# Designing a minibinder against a thiol:disulfide interchange protein

The target was a thiol:disulfide interchange protein.

Target sequence: MRTLTSSAVLALSLLSAASLVNAQPWVAGEHYRVLDNPVRTASDNGVEVAEVFWYGCPHCYNFKPLAEAWEAEAPDYINYVKLPAALGRSWEPHAYAFYALEAMGELDKVHDALFDALAGERRPLNTPEALADFVAGYGVDAEKFLENYNSFGVRARVQQAQAKIRGARITGTPTMLVDGKYVVSASMAGSHENTLKVVEYLAEKERGGSE

Starting binder: QAKLSSEEVKKIDEDYEEQMELFEKRYEEIKKKNGGSPKLNKEEKKLMKEFDKFYERYEEKMDKAQ

This is the structural model for those sequences.
């Protein structure tokens, strides 16, 4: 009795593994946009993932719990950054408020509440005084908020954020800017969930070039 | 509009970053003199006017980069 050789079984197994390699579900120009002129990132190492948002944006508000869950589970090479957009004049106070609260170390107290008020309840809060009164309800010093709101430091941060958004030719929110090179939105990716899958794909691709 | 080369765009961005570092350094020196307060004073108002002029010029250059 001759035994059968194991070589045929091993060859079939290798062919099956090879057929699964290199699946690339995300297509440049369809699911994400590649910038001709990359914008500068603040990150020294890793991959910067920037969320371009507005507190009054309904799509941003719906995206928020997904983005937060994604960020919480993100690997250490991801540098998650939030960029408040001022695509219209009425958005400007909200972008200033974001950086004023960040400068005070008070952002975590108020960030969710600003989304709830502006996008959820449709309160405009479109003056520095209205925003100061609002943040005071969360234990933030209103006078110090206004001082930071009007500071050079906050103005510089707002202008830098708008320069990145403009350089990336971003005209809507929410939009993800990956490593200053790629632009992803739900309209391109097909859903908010797919947006984050495309972001993860692009960030992993850039990981090898960021060292 | 005249379109800038990629080398010209890169130079504009390098000049921007250099100037931003200088503005930030001046701002920190002013804050050090006034005890770290974010409250505007005469020196900060002057710095802000210079920054606004710089930023307007930068935006004009970047509009041509398209």
């Amino acid at each position: 009795m001759r035994t059968l050789t194991s070589s045929a079984v091993l060859a079939l197994s290798l062919l099956s593994a090879a057929s699964l390699v290199n699946a690339q579900p995300w297509v440049a120009g369809e699911h994400y946009r590649v910038l001709d002129n990359p914008v500068r990132t603040a990150s020294d190492n890793g991959v910067e993932v920037a969320e371009v948002f507005w507190y009054g944006c309904p799509h941003c508000y719906n995206f928020k719990p997904l983005a937060e869950a994604w960020e919480a589970e993100a690997p250490d090479y991801i540098n998650y950054v939030k960029l408040p957009a001022a695509l219209g004049r009425s958005w400007e106070p909200h972008a200033y408020a974001f950086y004023a609260l960040e400068a005070m170390g008070e952002l975590d107290k108020v960030h969710d509440a600003l989304f709830d008020a502006l996008a959820g309840e449709r309160r405009p809060l479109n003056t520095p005084e209205a925003l100061a009164d609002f943040v005071a309800g969360y234990g933030v010093d209103a006078e110090k908020f206004l001082e930071n709101y009007n500071s050079f430091g906050v103005r510089a941060r707002v202008q830098q954020a708008q320069a990145k958004i403009r350089g990336a030719r971003i005209t809507g929110t929410p939009t993800m800017l990956v490593d200053g090179k790629y632009v992803v939105s739900a309209s391109m990716a097909g859903s908010h969930e797919n947006t984050l899958k495309v972001v993860e794909y692009l960030a992993e691709k850039e990981r090898g070039g960021s060292e | 509009q005249a379109k800038l080369s990629s080398e010209e765009v890169k130079k504009i961005d390098e000049d921007y970053e250099e100037q931003m570092e200088l503005f930030e350094k001046r701002y920190e020196e002013i804050k050090k003199k006034n005890g770290g307060s974010p409250k505007l004073n005469k020196e900060e108002k002057k710095l802000m006017k210079e920054f606004d002029k710089f930023y307007e010029r930068y935006e004009e250059k970047m509009d041509k980069a398209q």

Every structure and binding outcome described here was predicted by computation, and none was measured.

## The helical face from Phe152 to Ala163 of the target

Incorporating Y16F was predicted to boost affinity greatly. In the binder's first helix, Tyr16 had only grazed the target's Gln160, whereas Phe16 rested against Ala163. Shedding the hydroxyl probably suited that small nonpolar surface. Binder Tyr58 also settled against Ala163, and binder Glu21 gained a salt bridge to target Arg40. This candidate became the incumbent, the design on which further replacements were made.

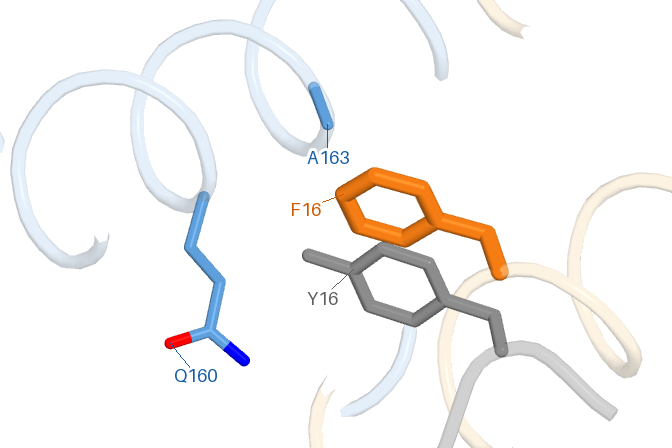
Y16F beside target Gln160 and Ala163, with the old side chain gray, the new one orange and target residues blue. Here and below, any dashes link polar atoms that lie close in one sampled model; the discussion ignores those that don't recur across predictions.

What M20F/M48I did was strengthen predicted binding, and both replacements were carried forward. Phe20 kept methionine's contact with target Gln160 and added Ala156, while Ile48, in the second helix, still met target Phe152 and Arg155. Broader coverage by the ring may have outweighed the loss of binder Glu21's salt bridge and binder Tyr55's hydrogen bond, although neither replacement was tested alone.

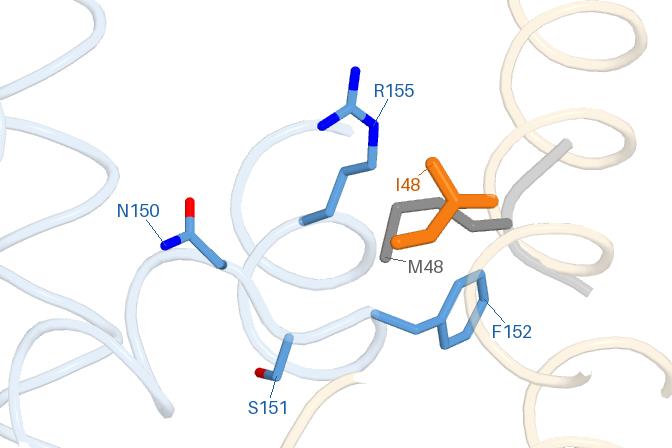
M48I near target Asn150, Ser151, Phe152 and Arg155.

## Polar positions along the binder's helices

For S6L/E59K, the prediction was essentially no change from the incumbent, which stayed. Near the binder's N-terminus, Leu6 exchanged serine's hydrogen bond to target Asn37 for packing against Asp36 and Asn37. In the second helix, Lys59 replaced a salt bridge to target Arg166 with a close approach of like charges. The effects may have cancelled, or both may have been small.

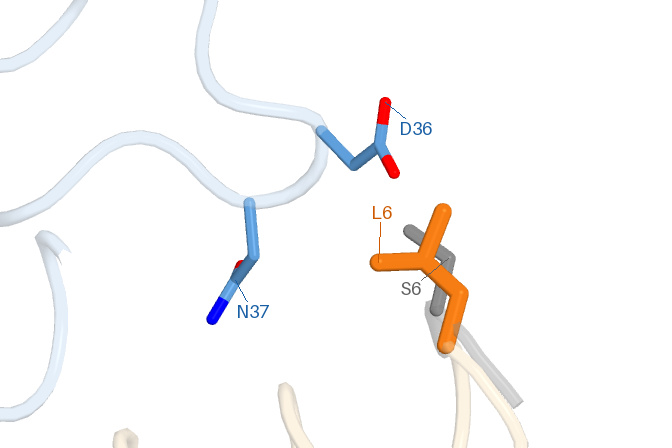
S6L beside target Asp36 and Asn37.

Modelled target engagement with E18V was comparable to the incumbent's. Neither glutamate nor valine at this first-helix position made a lasting contact with the target, which probably explained the indifference. The replacement was not kept.

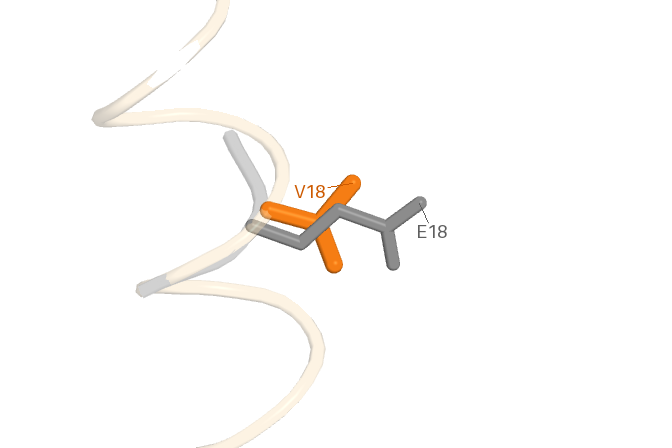
E18V, with no target residue near enough to be drawn.

## Around the target's Phe152 and Gln160

With F16W/D52Q, the binder was expected to bind less tightly. Trp16 stayed against target Ala163 and added a hydrogen bond to Gln160. In the second helix, Gln52 traded aspartate's salt bridge with target Arg155 for hydrogen bonds to Arg155 and Gln159, while binder Phe23 lost contact with target Phe152. The new polar contacts apparently did not repay the lost charge pairing and packing, and the candidate was dropped.

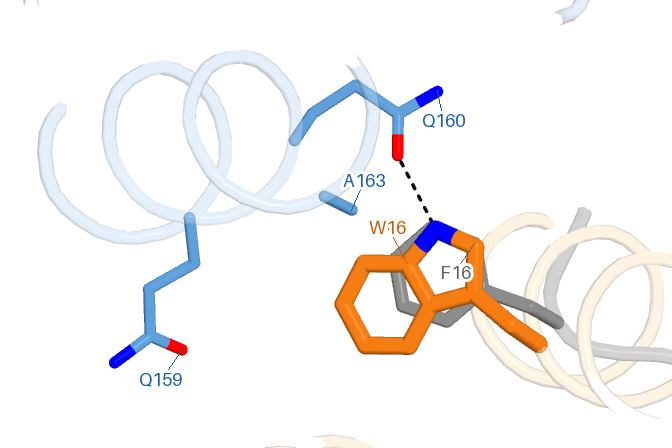
F16W among target Gln159, Gln160 and Ala163.

Incorporating Y27T/E59Q was predicted to reduce affinity sharply. Tyr27, in the first helix, had covered target Phe152 and Gly153, and binder Glu59 had paired with target Arg166. The candidate could not be placed reliably on the target, so there were no new contacts to interpret.

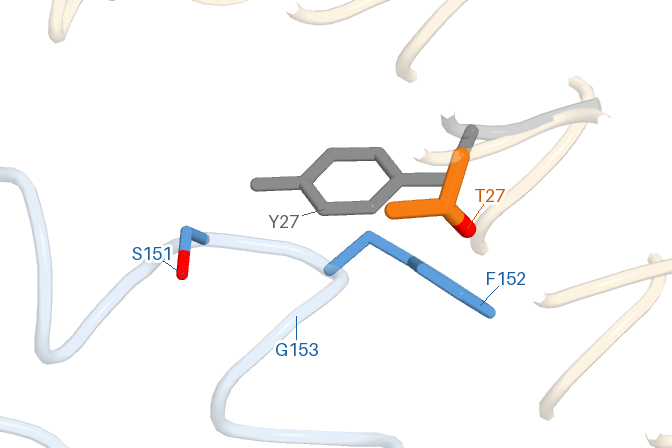
Y27T near target Ser151, Phe152 and Gly153, with the variant laid onto the earlier design's pose.

What Y27T did alone was weaken predicted binding severely, again leaving the binder's placement uncertain. This replacement was therefore sufficient to account for the preceding loss. Glycine leaves room for a ring to lie close to a helix, and a short threonine probably could not cover target Gly153 and Phe152 as tyrosine had. The incumbent kept Tyr27.

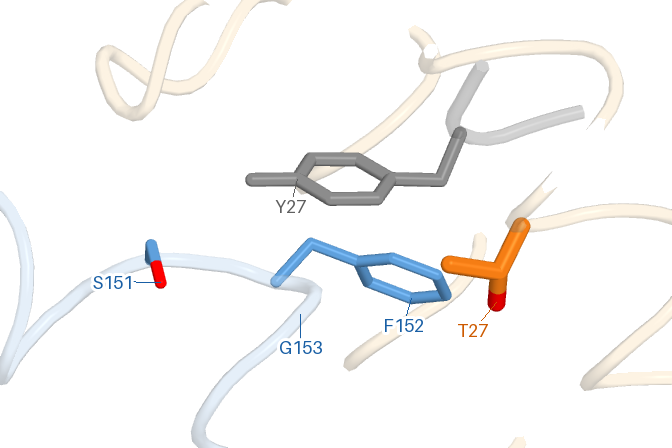
Y27T beside target Ser151, Phe152 and Gly153.

The candidate L40N/E44L was a predicted regression from the incumbent. In the binder's loop, Asn40 gave up leucine's faint contact with target Asn150. In the second helix, Glu44 had lain against target Phe152 and hydrogen-bonded to its backbone, but Leu44 only brushed it. A leucine side chain cannot make that bond, which may have contributed, and binder Phe23, Ile48 and Phe51 also lost some packing.

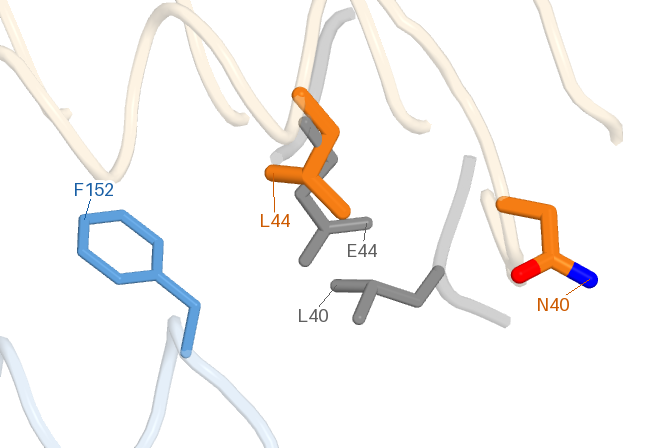
L40N/E44L and target Phe152, with the old binder laid onto the new pose.

Computed target engagement with E17D/E44R fell far below the incumbent's. Glu17, in the first helix, had leaned on target Arg40, whereas the shorter Asp17 held no stable contact. Arg44 lost glutamate's hold on target Phe152 and merely skimmed Asn150. The whole binder also sat differently, so the loss could not be assigned to either site.

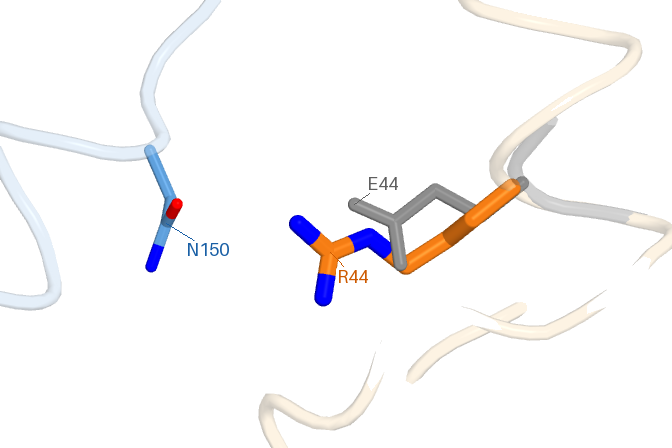
E44R near target Asn150, with the old binder laid onto the new pose.

With F20H/P38Q, the binder was expected to bind much less tightly. His20 still met target Ala156 and Gln160 and even hydrogen-bonded to the Ala156 backbone. In the binder's loop, Pro38 had rested on target Asn148, while Gln38 scarcely reached it or Glu147. Burying a more polar ring or loosening the loop could have been costly, but the contacts alone did not explain so large a drop.

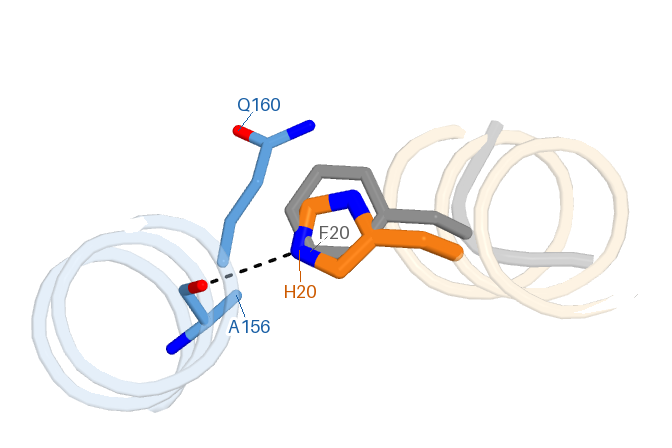
F20H beside target Ala156 and Gln160.

Incorporating I48E/F51I was predicted to cut affinity steeply. From the second helix, Ile48 had contacted target Phe152 and Arg155, and Phe51 had spanned target Phe152, Ala156 and Gln159. No dependable arrangement emerged for the candidate. Adding a charge and removing a ring plausibly disrupted this largely hydrophobic patch.

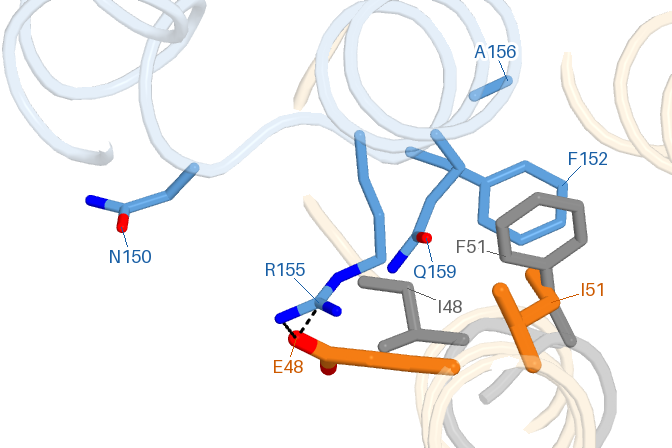
I48E/F51I among target Asn150, Phe152, Arg155, Ala156 and Gln159.

What E17F/F23V did was greatly reduce modelled binding. In the incumbent's first helix, Glu17 lay against target Arg40 and Phe23 against target Phe152. Valine may have been too short to fill the ring's place, but the candidate's position on the target was unresolved and the two effects could not be separated.

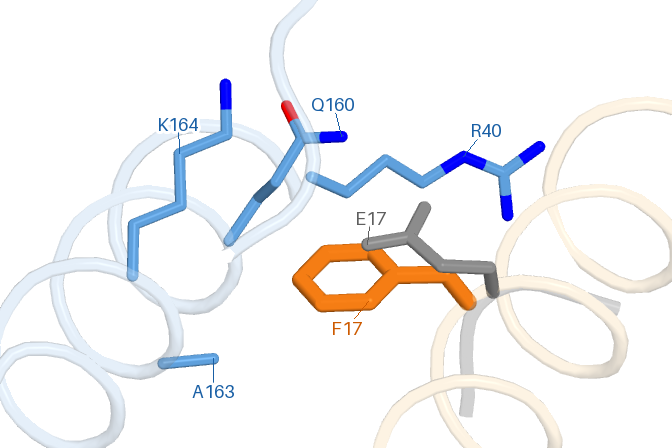
E17F near target Arg40, Gln160, Ala163 and Lys164.

## The target's Arg166 and its Asn37 loop

Set against the incumbent, Y58E/E59T was a large predicted step backward. In the second helix, Glu58 lost tyrosine's contact with target Ala163, and Thr59 still touched target Arg166 but formed no salt bridge. Binder Phe16 also left Ala163, and binder Ser6 lost its hydrogen bond to target Asn37. Since an earlier candidate had tolerated lysine at position 59, uncovering Ala163 seemed the likelier cause, though it was not isolated.

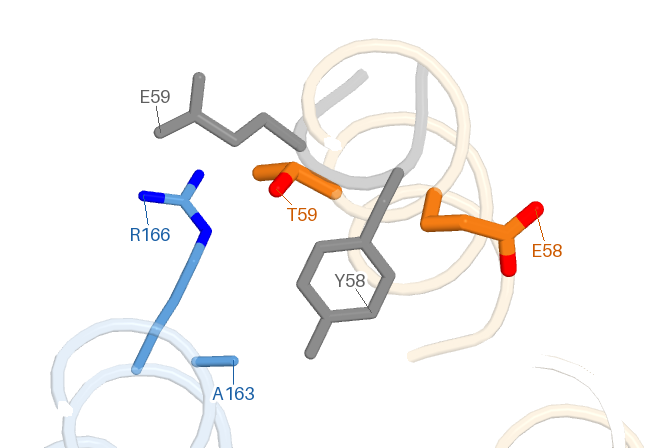
Y58E/E59T beside target Ala163 and Arg166.

Predicted target engagement with D13M/E24M improved, and this candidate became the incumbent. Neither original first-helix residue had held a steady contact. Met13 reached target Asn37, Val39 and Gly167, while Met24 lightly touched target Phe152 and Ala156. Flexible nonpolar chains probably filled space the acids had left unused, although the credit belonged to the pair. Binder Phe16 and Glu17 also gained contacts with target Gln160, while binder Glu59 let go of target Arg166.

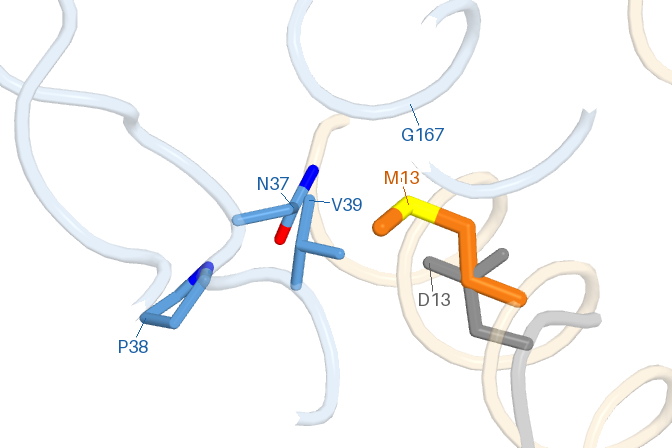
D13M among target Asn37, Pro38, Val39 and Gly167.

With E17N, the binder was expected to bind about as tightly as the incumbent. Asn17 remained against target Arg40 but lacked glutamate's hydrogen bond to Gln160, suggesting that neither that bond nor the negative charge mattered much. The incumbent kept Glu17.

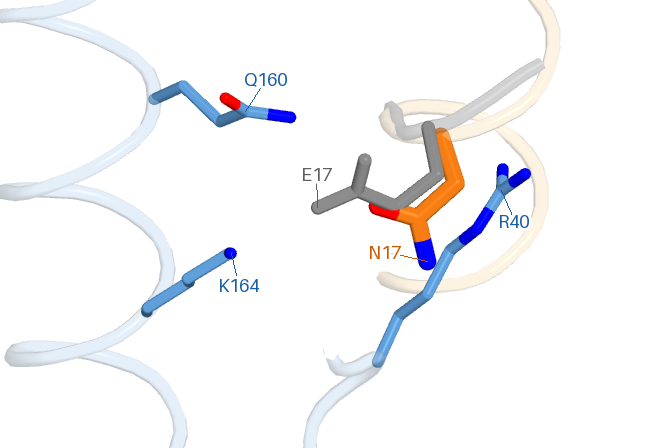
E17N near target Arg40, Gln160 and Lys164.

Incorporating K10N was predicted to leave affinity much as it was. In the first helix, Lys10 had only grazed target Asn37, and Asn10 made similarly slight contact with Asn37 and Pro38 of the target. The position appeared peripheral, and the replacement was not adopted.

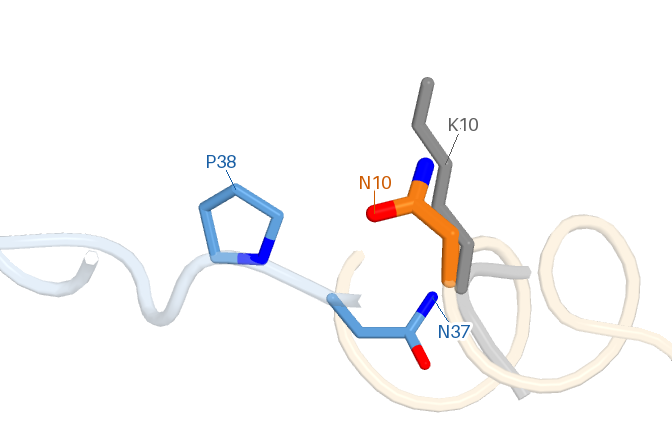
K10N beside target Asn37 and Pro38.

What E21D/Q66D did was leave computed binding about level, so the incumbent stood. In the first helix, Asp21 preserved the salt bridge to target Arg40 that Glu21 had by then regained. At the C-terminus, Gln66 had hardly reached target Arg166, whereas Asp66 paired with both Arg166 and Arg169. Binder Glu17 gained salt bridges too, but such pairs may have added little because water competes for exposed charges.

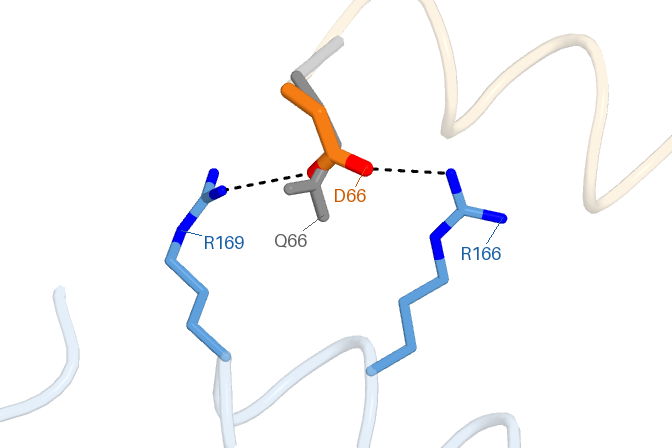
Q66D beside target Arg166 and Arg169.

## The interface as a whole

The best design carried D13M/Y16F/M20F/E24M/M48I and was predicted to bind far better than the starting binder, with a confidently modelled interface.

Final binder: QAKLSSEEVKKIMEDFEEQFELFMKRYEEIKKKNGGSPKLNKEEKKLIKEFDKFYERYEEKMDKAQ

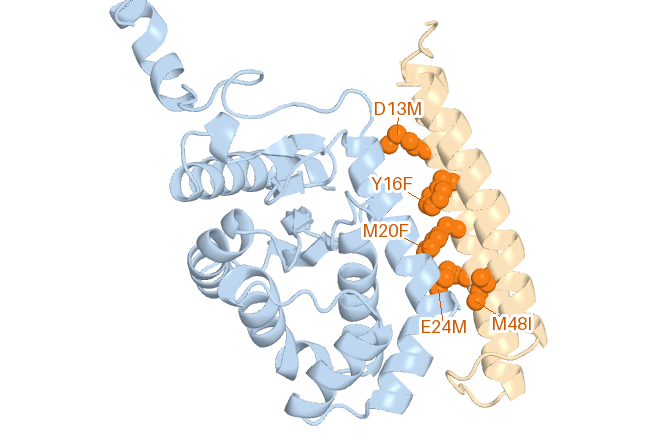
The final complex, with the target pale blue, the binder pale orange and side chains that differ from the start as orange spheres.

The predictions favored broad nonpolar coverage of the target's helix. Binder Phe23, Tyr27, Leu47, Ile48 and Phe51 surrounded target Phe152, and binder Glu44 bonded to its backbone. Binder rings also lay over the target's small residues: Tyr27 over Gly153, Phe20 and Phe51 over Ala156, and Phe16 and Tyr58 over Ala163. Methionines at 13 and 24 were favored together, the former extending the interface to target Val39. The cleanest evidence supported phenylalanine over tyrosine at 16 and tyrosine over threonine at 27.

Acidic binder residues at 21, 52 and 63 complemented target Arg40, Arg155 and Arg166, but additional polar contacts did not reliably improve predicted binding. With the caution that most losses came from paired replacements, the predictions favored keeping the aromatic rings and Glu44, and avoiding smaller, more polar or charged side chains at the positions that covered the target's nonpolar face.